The target is phosphoribosylglycinamide formyltransferase.

Target sequence: MKNLGILLSGRGSNFEAIARNVQAGEIPARIAVVISNLPAAPGLARAREMGFDARFIPSKGKEREAYDREVVAALKECQVDIVCLAGFMRVLSPYFVREFPNRILNIHPALLPAFPGMDAQKQALEYGVKLTGCTVHLVDEGVDRGPIVCQAVVPVLDDDTVESLSARILKEEHRIYAEAIRLLVEDRIRVEGRRVIPDQPGGGVAAGARERTVP

Starting minibinder sequence: MVEELVEEAKELMAKFPDPEKARKVYNALLELVFEVMKYDKDSPEAKMLRKAINAVLDLIEDHPEYFLPGQ

In silico complex, binder last:
Amino acid sequence: MKNLGILLSGRGSNFEAIARNVQAGEIPARIAVVISNLPAAPGLARAREMGFDARFIPSKGKEREAYDREVVAALKECQVDIVCLAGFMRVLSPYFVREFPNRILNIHPALLPAFPGMDAQKQALEYGVKLTGCTVHLVDEGVDRGPIVCQAVVPVLDDDTVESLSARILKEEHRIYAEAIRLLVEDRIRVEGRRVIPDQPGGGVAAGARERTVP
Amino acid sequence: MVEELVEEAKELMAKFPDPEKARKVYNALLELVFEVMKYDKDSPEAKMLRKAINAVLDLIEDHPEYFLPGQ
């Protein structure tokens, strides 16, 4: 069984969705540890309430790689196989990325490469796109640039606010993040350059395969 | 060019807290992170960039209300 490590800095609604899918058996994995760089992160408190190993590892005043070495050490102690970023405000160092090659997931509330960075939903709304969405990608040394595992399209409605659009995207975030994690846990993908490709020799698309799970 | 990026980040940080500047601060962080990848780890440029990156990260961490997603 694969072990998940969750990193978060805030409320962590994607963490809660992952946890529910793990507890329901939809993700055949264990959440081995939840780590935050902020002691008051609501997601950290929530992780404790749900009975997970929840750790505060302070980042203030630490050199970027030095902090990441502490986090990686905690993840390795808990035998984490796959790292899931769920609203983590720090940018991972190359050291961190090299310790979990093709094993770090992030979710972004836009159809990357469109609208990278902060306030992606607001960027989309102000630009006037009719379709937006969310992207789960592998984390490499770039930001918002790693190979894409899954995407979901979300319509932008004429009367949307940032709040209503964000809520619509968030429902899809919860769904596709669980799908992407399941694909990694079950060893159902491989990475070729920038492309994430299905990898199911002999196990194919037998019962349970999902048509919307796309690399 | 490195000095210019560092000075721009310092200028943005000196005006904080300013919630209208939060996206600009975050974009400055990304530019610094992308730029540092162009230099050898031990170069004077990389050392200067890492110092700026760490300062911006500390600032962002001090103001989670401006930088965390609204979820």

All structures and binding outcomes here are computed predictions, and none has been measured.

## R23N and L57H

The first variant carries R23N in binder helix 2 and L57H in helix 3. In the starting design, R23 forms a salt bridge with target D119 but lies near the like charge of target K122, while L57 rests against target R64 and R90. The pair is predicted to be affinity-enhancing.

H57 keeps both contacts, adds one with target V91, and hydrogen bonds to target R90 and the V91 backbone. N23 only grazes target M118 and D119. Binder L29 and I60 also gain contacts with target V91 and M89, respectively. Histidine probably suits this site because it both packs and hydrogen bonds, though the effects of the two edits cannot be separated. Both are carried forward.

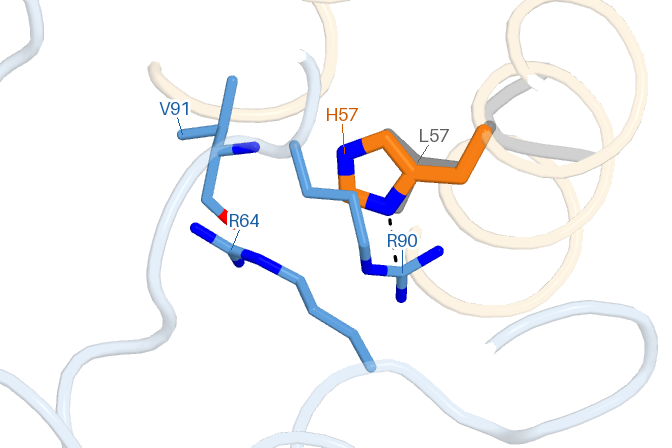
L57H with target R64, R90 and V91, showing the old side chain in gray, the new one in orange and the target residues in blue. These views use one predicted model apiece and draw its polar contacts as dashes; the text counts only contacts that most of the models share.

## A22G and M37R

A22G and M37R both lie in binder helix 2, where A22 lightly touches target M118 and M37 lies against target E141. With these edits, predicted binding appears diminished, and neither is kept.

G22 has no lasting contact with the target. R37 stays against target E141 and hydrogen bonds to its backbone, but binder H57 loses its hydrogen bond to target R90. That loss may contribute, as may glycine's tendency to loosen a helix.

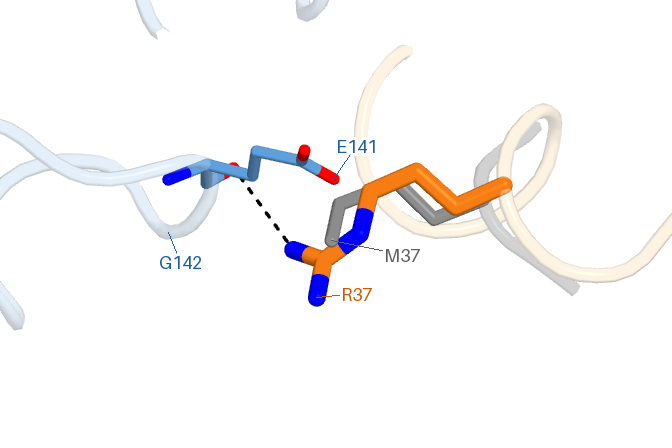
M37R with target E141 and G142.

## N23Y and V33Q

This variant makes N23Y and V33Q in binder helix 2. N23 skims target M118 and D119, and V33 sits against target R64 and V91. Predicted association with the target is strongly disfavored relative to the running best, so both edits are dropped.

The binder cannot be placed reliably, which leaves no new contacts to interpret. A polar glutamine may be a poor partner for target V91, or tyrosine may be too bulky beside target M118 and D119.

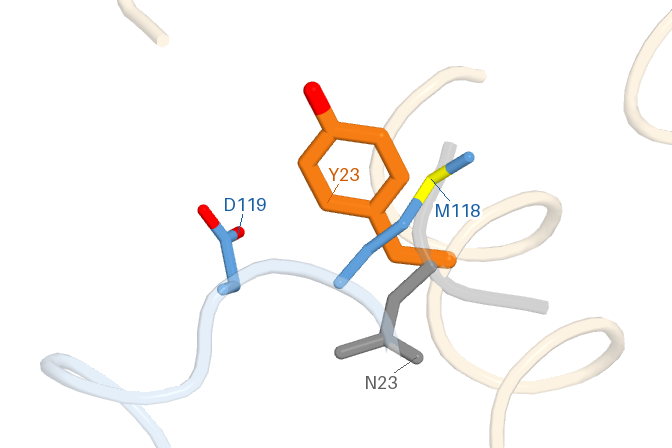
N23Y with target M118 and D119.

## A22W and H57W

A22W and H57W put tryptophans in binder helices 2 and 3. A22 has only marginal contact with target M118, whereas H57 nestles among target R64, R90 and V91 and hydrogen bonds to the latter two. Modelled affinity falls sharply relative to the running best, and the edits are discarded.

No dependable binding geometry emerges. Tryptophan is much larger than histidine and is unlikely to reproduce its hydrogen bonds, but crowding at binder position 22 could also be responsible.

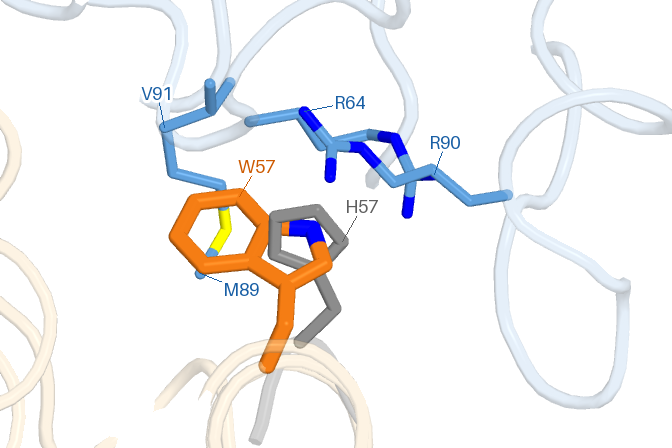
H57W with target R64, M89, R90 and V91.

## D62M and L68Q

The edits are D62M in binder helix 3 and L68Q in the loop that follows. D62 forms a salt bridge with target K60, and L68 leans on target S9 and M89. Predicted affinity goes down steeply, leaving the running best unchanged.

The arrangement of this complex is too uncertain to read. Methionine cannot pair with a lysine's charge, and glutamine offers target M89 less hydrophobic surface, so either edit could account for the loss.

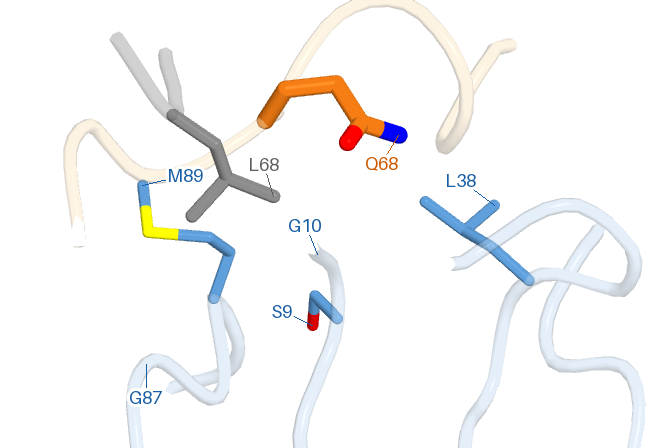
L68Q with target S9, G10, L38, G87 and M89.

## N23D

N23D alone changes the binder helix 2 residue that brushes target M118 and D119. Per the model, it probably does not alter affinity for the target, and N23 is retained.

D23 makes only faint contact with target M118. Aspartate is close to asparagine in size, and a short side chain here seems to engage the target too little for the added charge to matter.

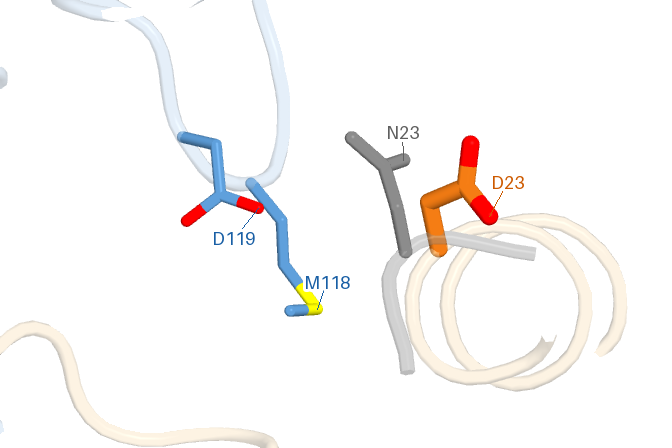
N23D with target M118 and D119.

## M37E and F67L

M37E in binder helix 2 is paired with F67L in the C-terminal loop. M37 rests on target E141, and F67 on target M118. The combination is predicted to be strongly affinity-reducing and is not kept.

E37 trades its contact for a salt bridge with target R64, and L67 lies against target M89 instead of M118. Binder N54 also loses contact with target E63, and binder Q71 loses a backbone hydrogen bond to target R11. The new charge pair apparently cannot make up for these losses, though neither edit can be singled out.

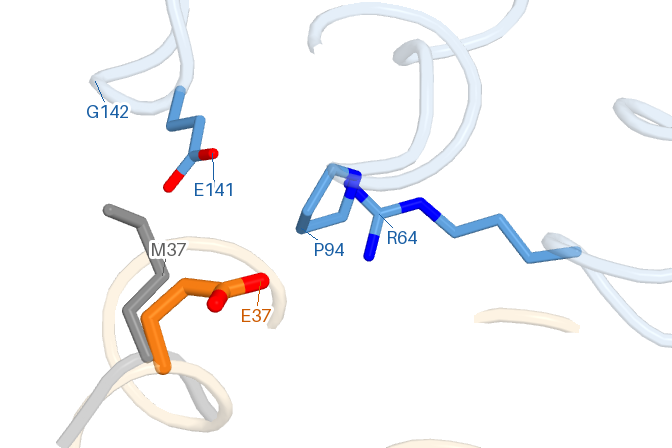
M37E with target R64, P94, E141 and G142.

## V2P and N54D

This variant combines V2P in binder helix 1 with N54D in helix 3. V2 has no persistent target contact, while N54 lies against target E63 and hydrogen bonds to the backbone of target R64. In the presence of these edits, computed binding appears enhanced, and both join the running best.

P2 remains out of contact, and D54 keeps the same interactions as N54. Binder L68 and P69 gain contacts with target G10 and G87, respectively, while binder V33 and P64 lose theirs with target R64 and L38. The contacts do not clearly explain the gain. A negative charge near target R64 may help, as may a proline at the start of a helix.

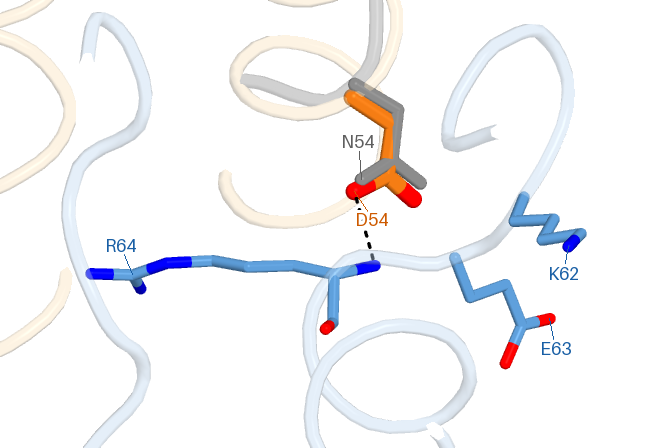
N54D with target K62, E63 and R64.

## F67K and Q71L

F67K and Q71L both alter the binder's C-terminal loop, where F67 contacts target M118 and Q71 contacts target L170. For this binder, modelled association is heavily disfavored relative to the running best, and the edits are set aside.

The prediction does not settle on a trustworthy complex. A charged lysine probably replaces an aromatic ring poorly against methionine, although Q71L may share the responsibility.

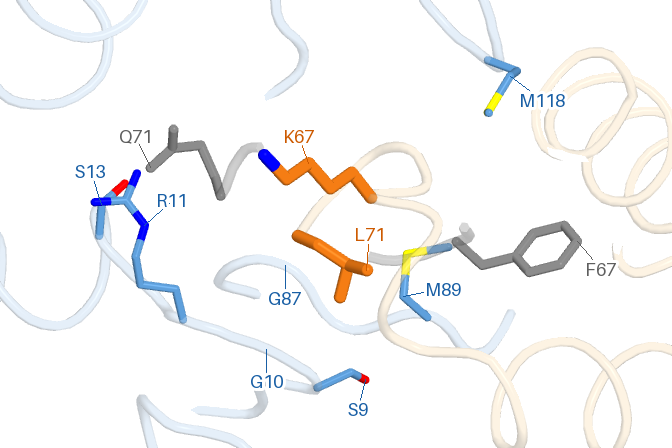
Q71L and F67K with target S9, G10, R11, S13, G87, M89 and M118.

## N23R and F67M

N23R restores the starting residue in binder helix 2, and F67M changes the loop. In the running best, N23 just reaches target M118 and F67 presses against it. Expected affinity falls far below that of the running best, so neither edit stays.

R23 only skims target M118, D119 and Q123, while M67 contacts target M89 and M118. Binder E61, L68 and P69 lose their contacts with target M89, G10 and G87, respectively. A flexible methionine may position the loop less well than phenylalanine, but the arginine could equally be the cause.

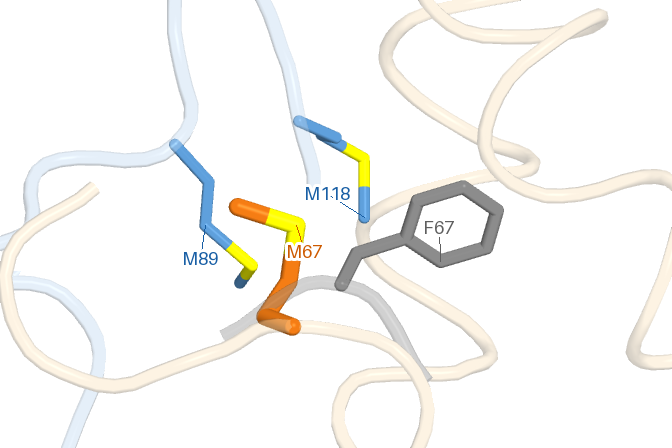
F67M with target M89 and M118.

## D58H

D58H is a single edit in binder helix 3, where D58 lies along target K60 and hydrogen bonds to the backbone of target G61. Predicted affinity goes down by a large margin, and D58 is retained.

H58 loses both interactions and merely brushes target K62 and E63. Binder D54 also loses its hold on target E63 and R64, and binder V33 moves from target V91 to G142 and V143. A small, negatively charged hydrogen bond acceptor seems to anchor helix 3 on this lysine-bearing target loop in a way that histidine cannot.

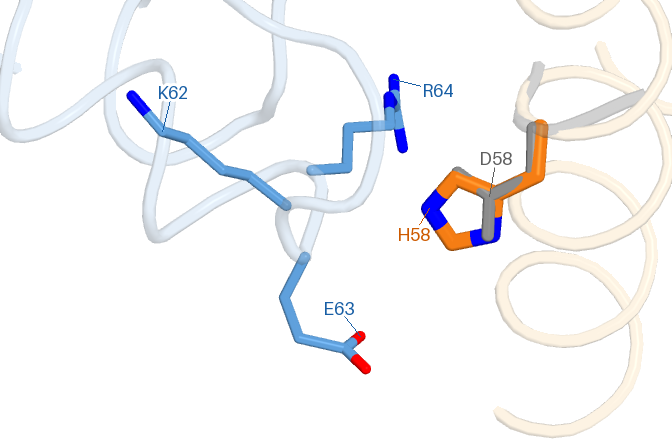
D58H with target K62, E63 and R64, with the old binder laid onto the new pose.

## R50E

R50E reverses a charge in binder helix 3, at a residue with no stable target contact. Per the model, it probably boosts affinity for the target, and the edit is carried forward.

E50 forms a salt bridge with target R64. Binder F34 gains contact with target G142, and binder K41 pairs with target E65, though it also comes near the like charge of target R69. The likely reason for the gain is that a positive charge near target R64 gives way to a complementary one.

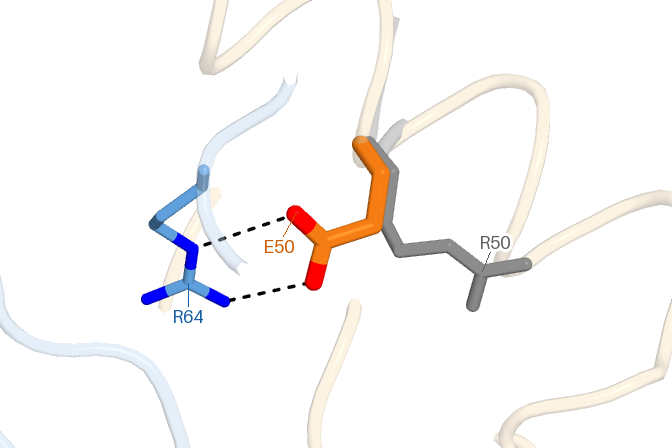
R50E with target R64.

## N23R

N23R is now made alone, at the binder helix 2 position that lightly touches target M118. It is predicted to be strongly affinity-reducing, and N23 stays.

R23 lies against target M118 and D119 and forms a salt bridge with the latter, but the binder shifts on the target. Binder E20 gains a salt bridge with target K122, while binder Y26, L30 and M37 lose their contacts with target G117, V143 and E141, respectively. The long side chain appears to win local charge pairing at the cost of packing along helix 2. This suggests that R23N helps in the first variant too, although the surrounding sequence differs.

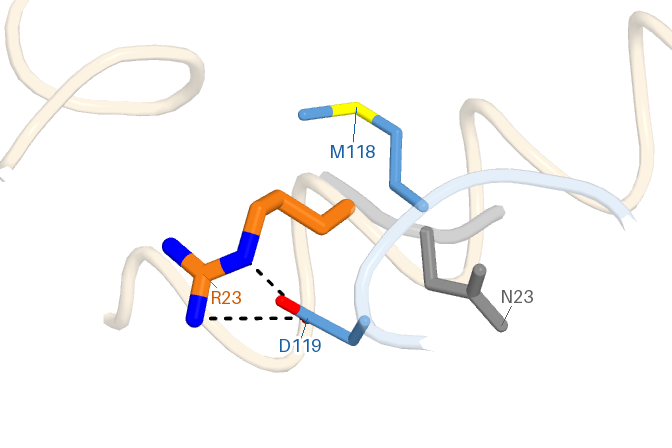
N23R with target M118 and D119.

## F34D

F34D replaces a ring in binder helix 2 that covers target G142, V143 and R145. With this edit, predicted binding appears unaffected, and the running best keeps F34.

D34 gives up the packing and forms a salt bridge with target R145. The two kinds of interaction seem to be worth about the same at this site.

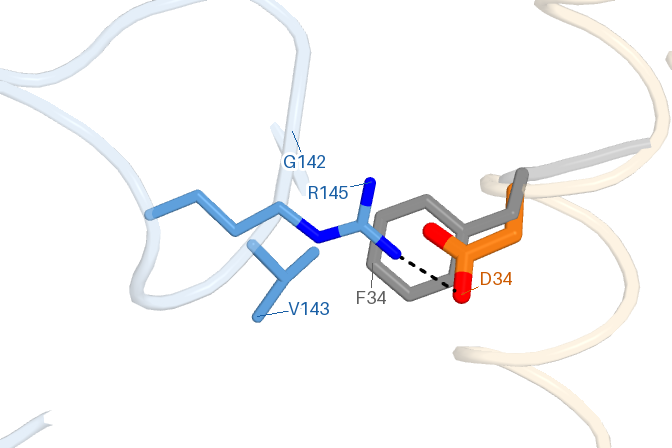
F34D with target G142, V143 and R145.

## P19I

P19I changes a residue early in binder helix 2 that makes only glancing contact with target D119. Computed association is disfavored relative to the running best, and the edit is not kept.

I19 makes no consistent target contact. Binder N23 gains a hydrogen bond to target D119, binder E61 exchanges target M89 for L38, and binder L68 loses target G10. These changes do not clearly explain the result. Proline may help to shape the beginning of the helix.

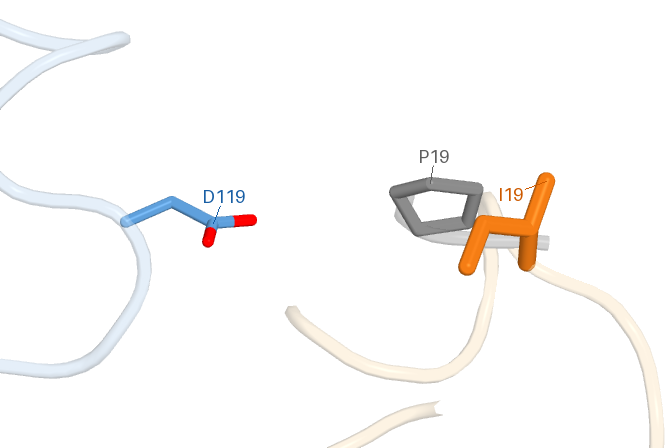
P19I with target D119.

## The overall best design

The overall best is the variant made by R50E, which differs from the start by V2P, R23N, R50E, N54D and L57H. It is predicted to bind far better than the starting design, and its interface is modelled with confidence.

Final sequence: MPEELVEEAKELMAKFPDPEKANKVYNALLELVFEVMKYDKDSPEAKMLEKAIDAVHDLIEDHPEYFLPGQ

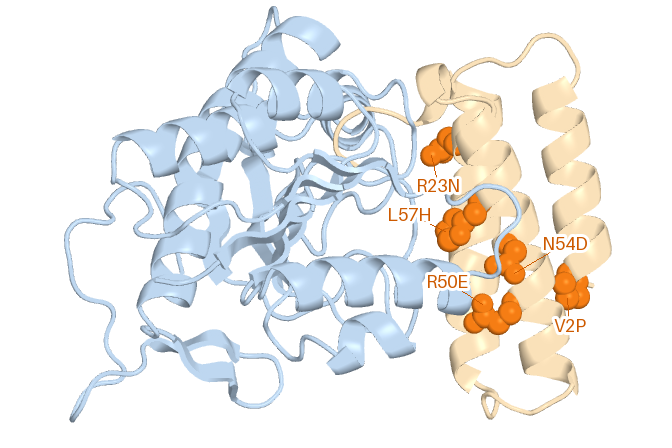
The whole final complex, with the target in pale blue, the binder in pale orange and the side chains that differ from the start as orange spheres.

## What the target wants from a binder

The predictions favor an acidic binder helix 3 facing the target's basic residues. Binder E50, E61 and D62 pair with target R64, R90 and K60, respectively, while binder D54 and D58 hydrogen bond to the target backbone at R64 and G61. Single edits support E50 and D58 most directly. Among these acids, binder H57 supplies a compact ring that both packs and hydrogen bonds at target R90 and V91, and binder I60 covers target M89.

Elsewhere, the favored side chains are mostly hydrophobic. On binder helix 2, Y26 meets target G117 and M118, L29 and V33 meet target V91, L30 meets target V143, and M37 meets target E141 and G142. In the binder's loop, F67 rests on target M118, and L68 on target S9, G10 and M89. Binder position 34 accepts either phenylalanine or aspartate beside target R145, and binder position 23 does best with a short polar residue, asparagine or aspartate.

The predictions disfavor arginine at binder position 23, histidine at 58 and isoleucine at 19. Variants that replace binder V33, M37, H57, D62, F67 or L68 also fare worse, though always with a second edit present. A new salt bridge is favored when it adds to the existing interface, and disfavored when it comes with a wider loss of packing.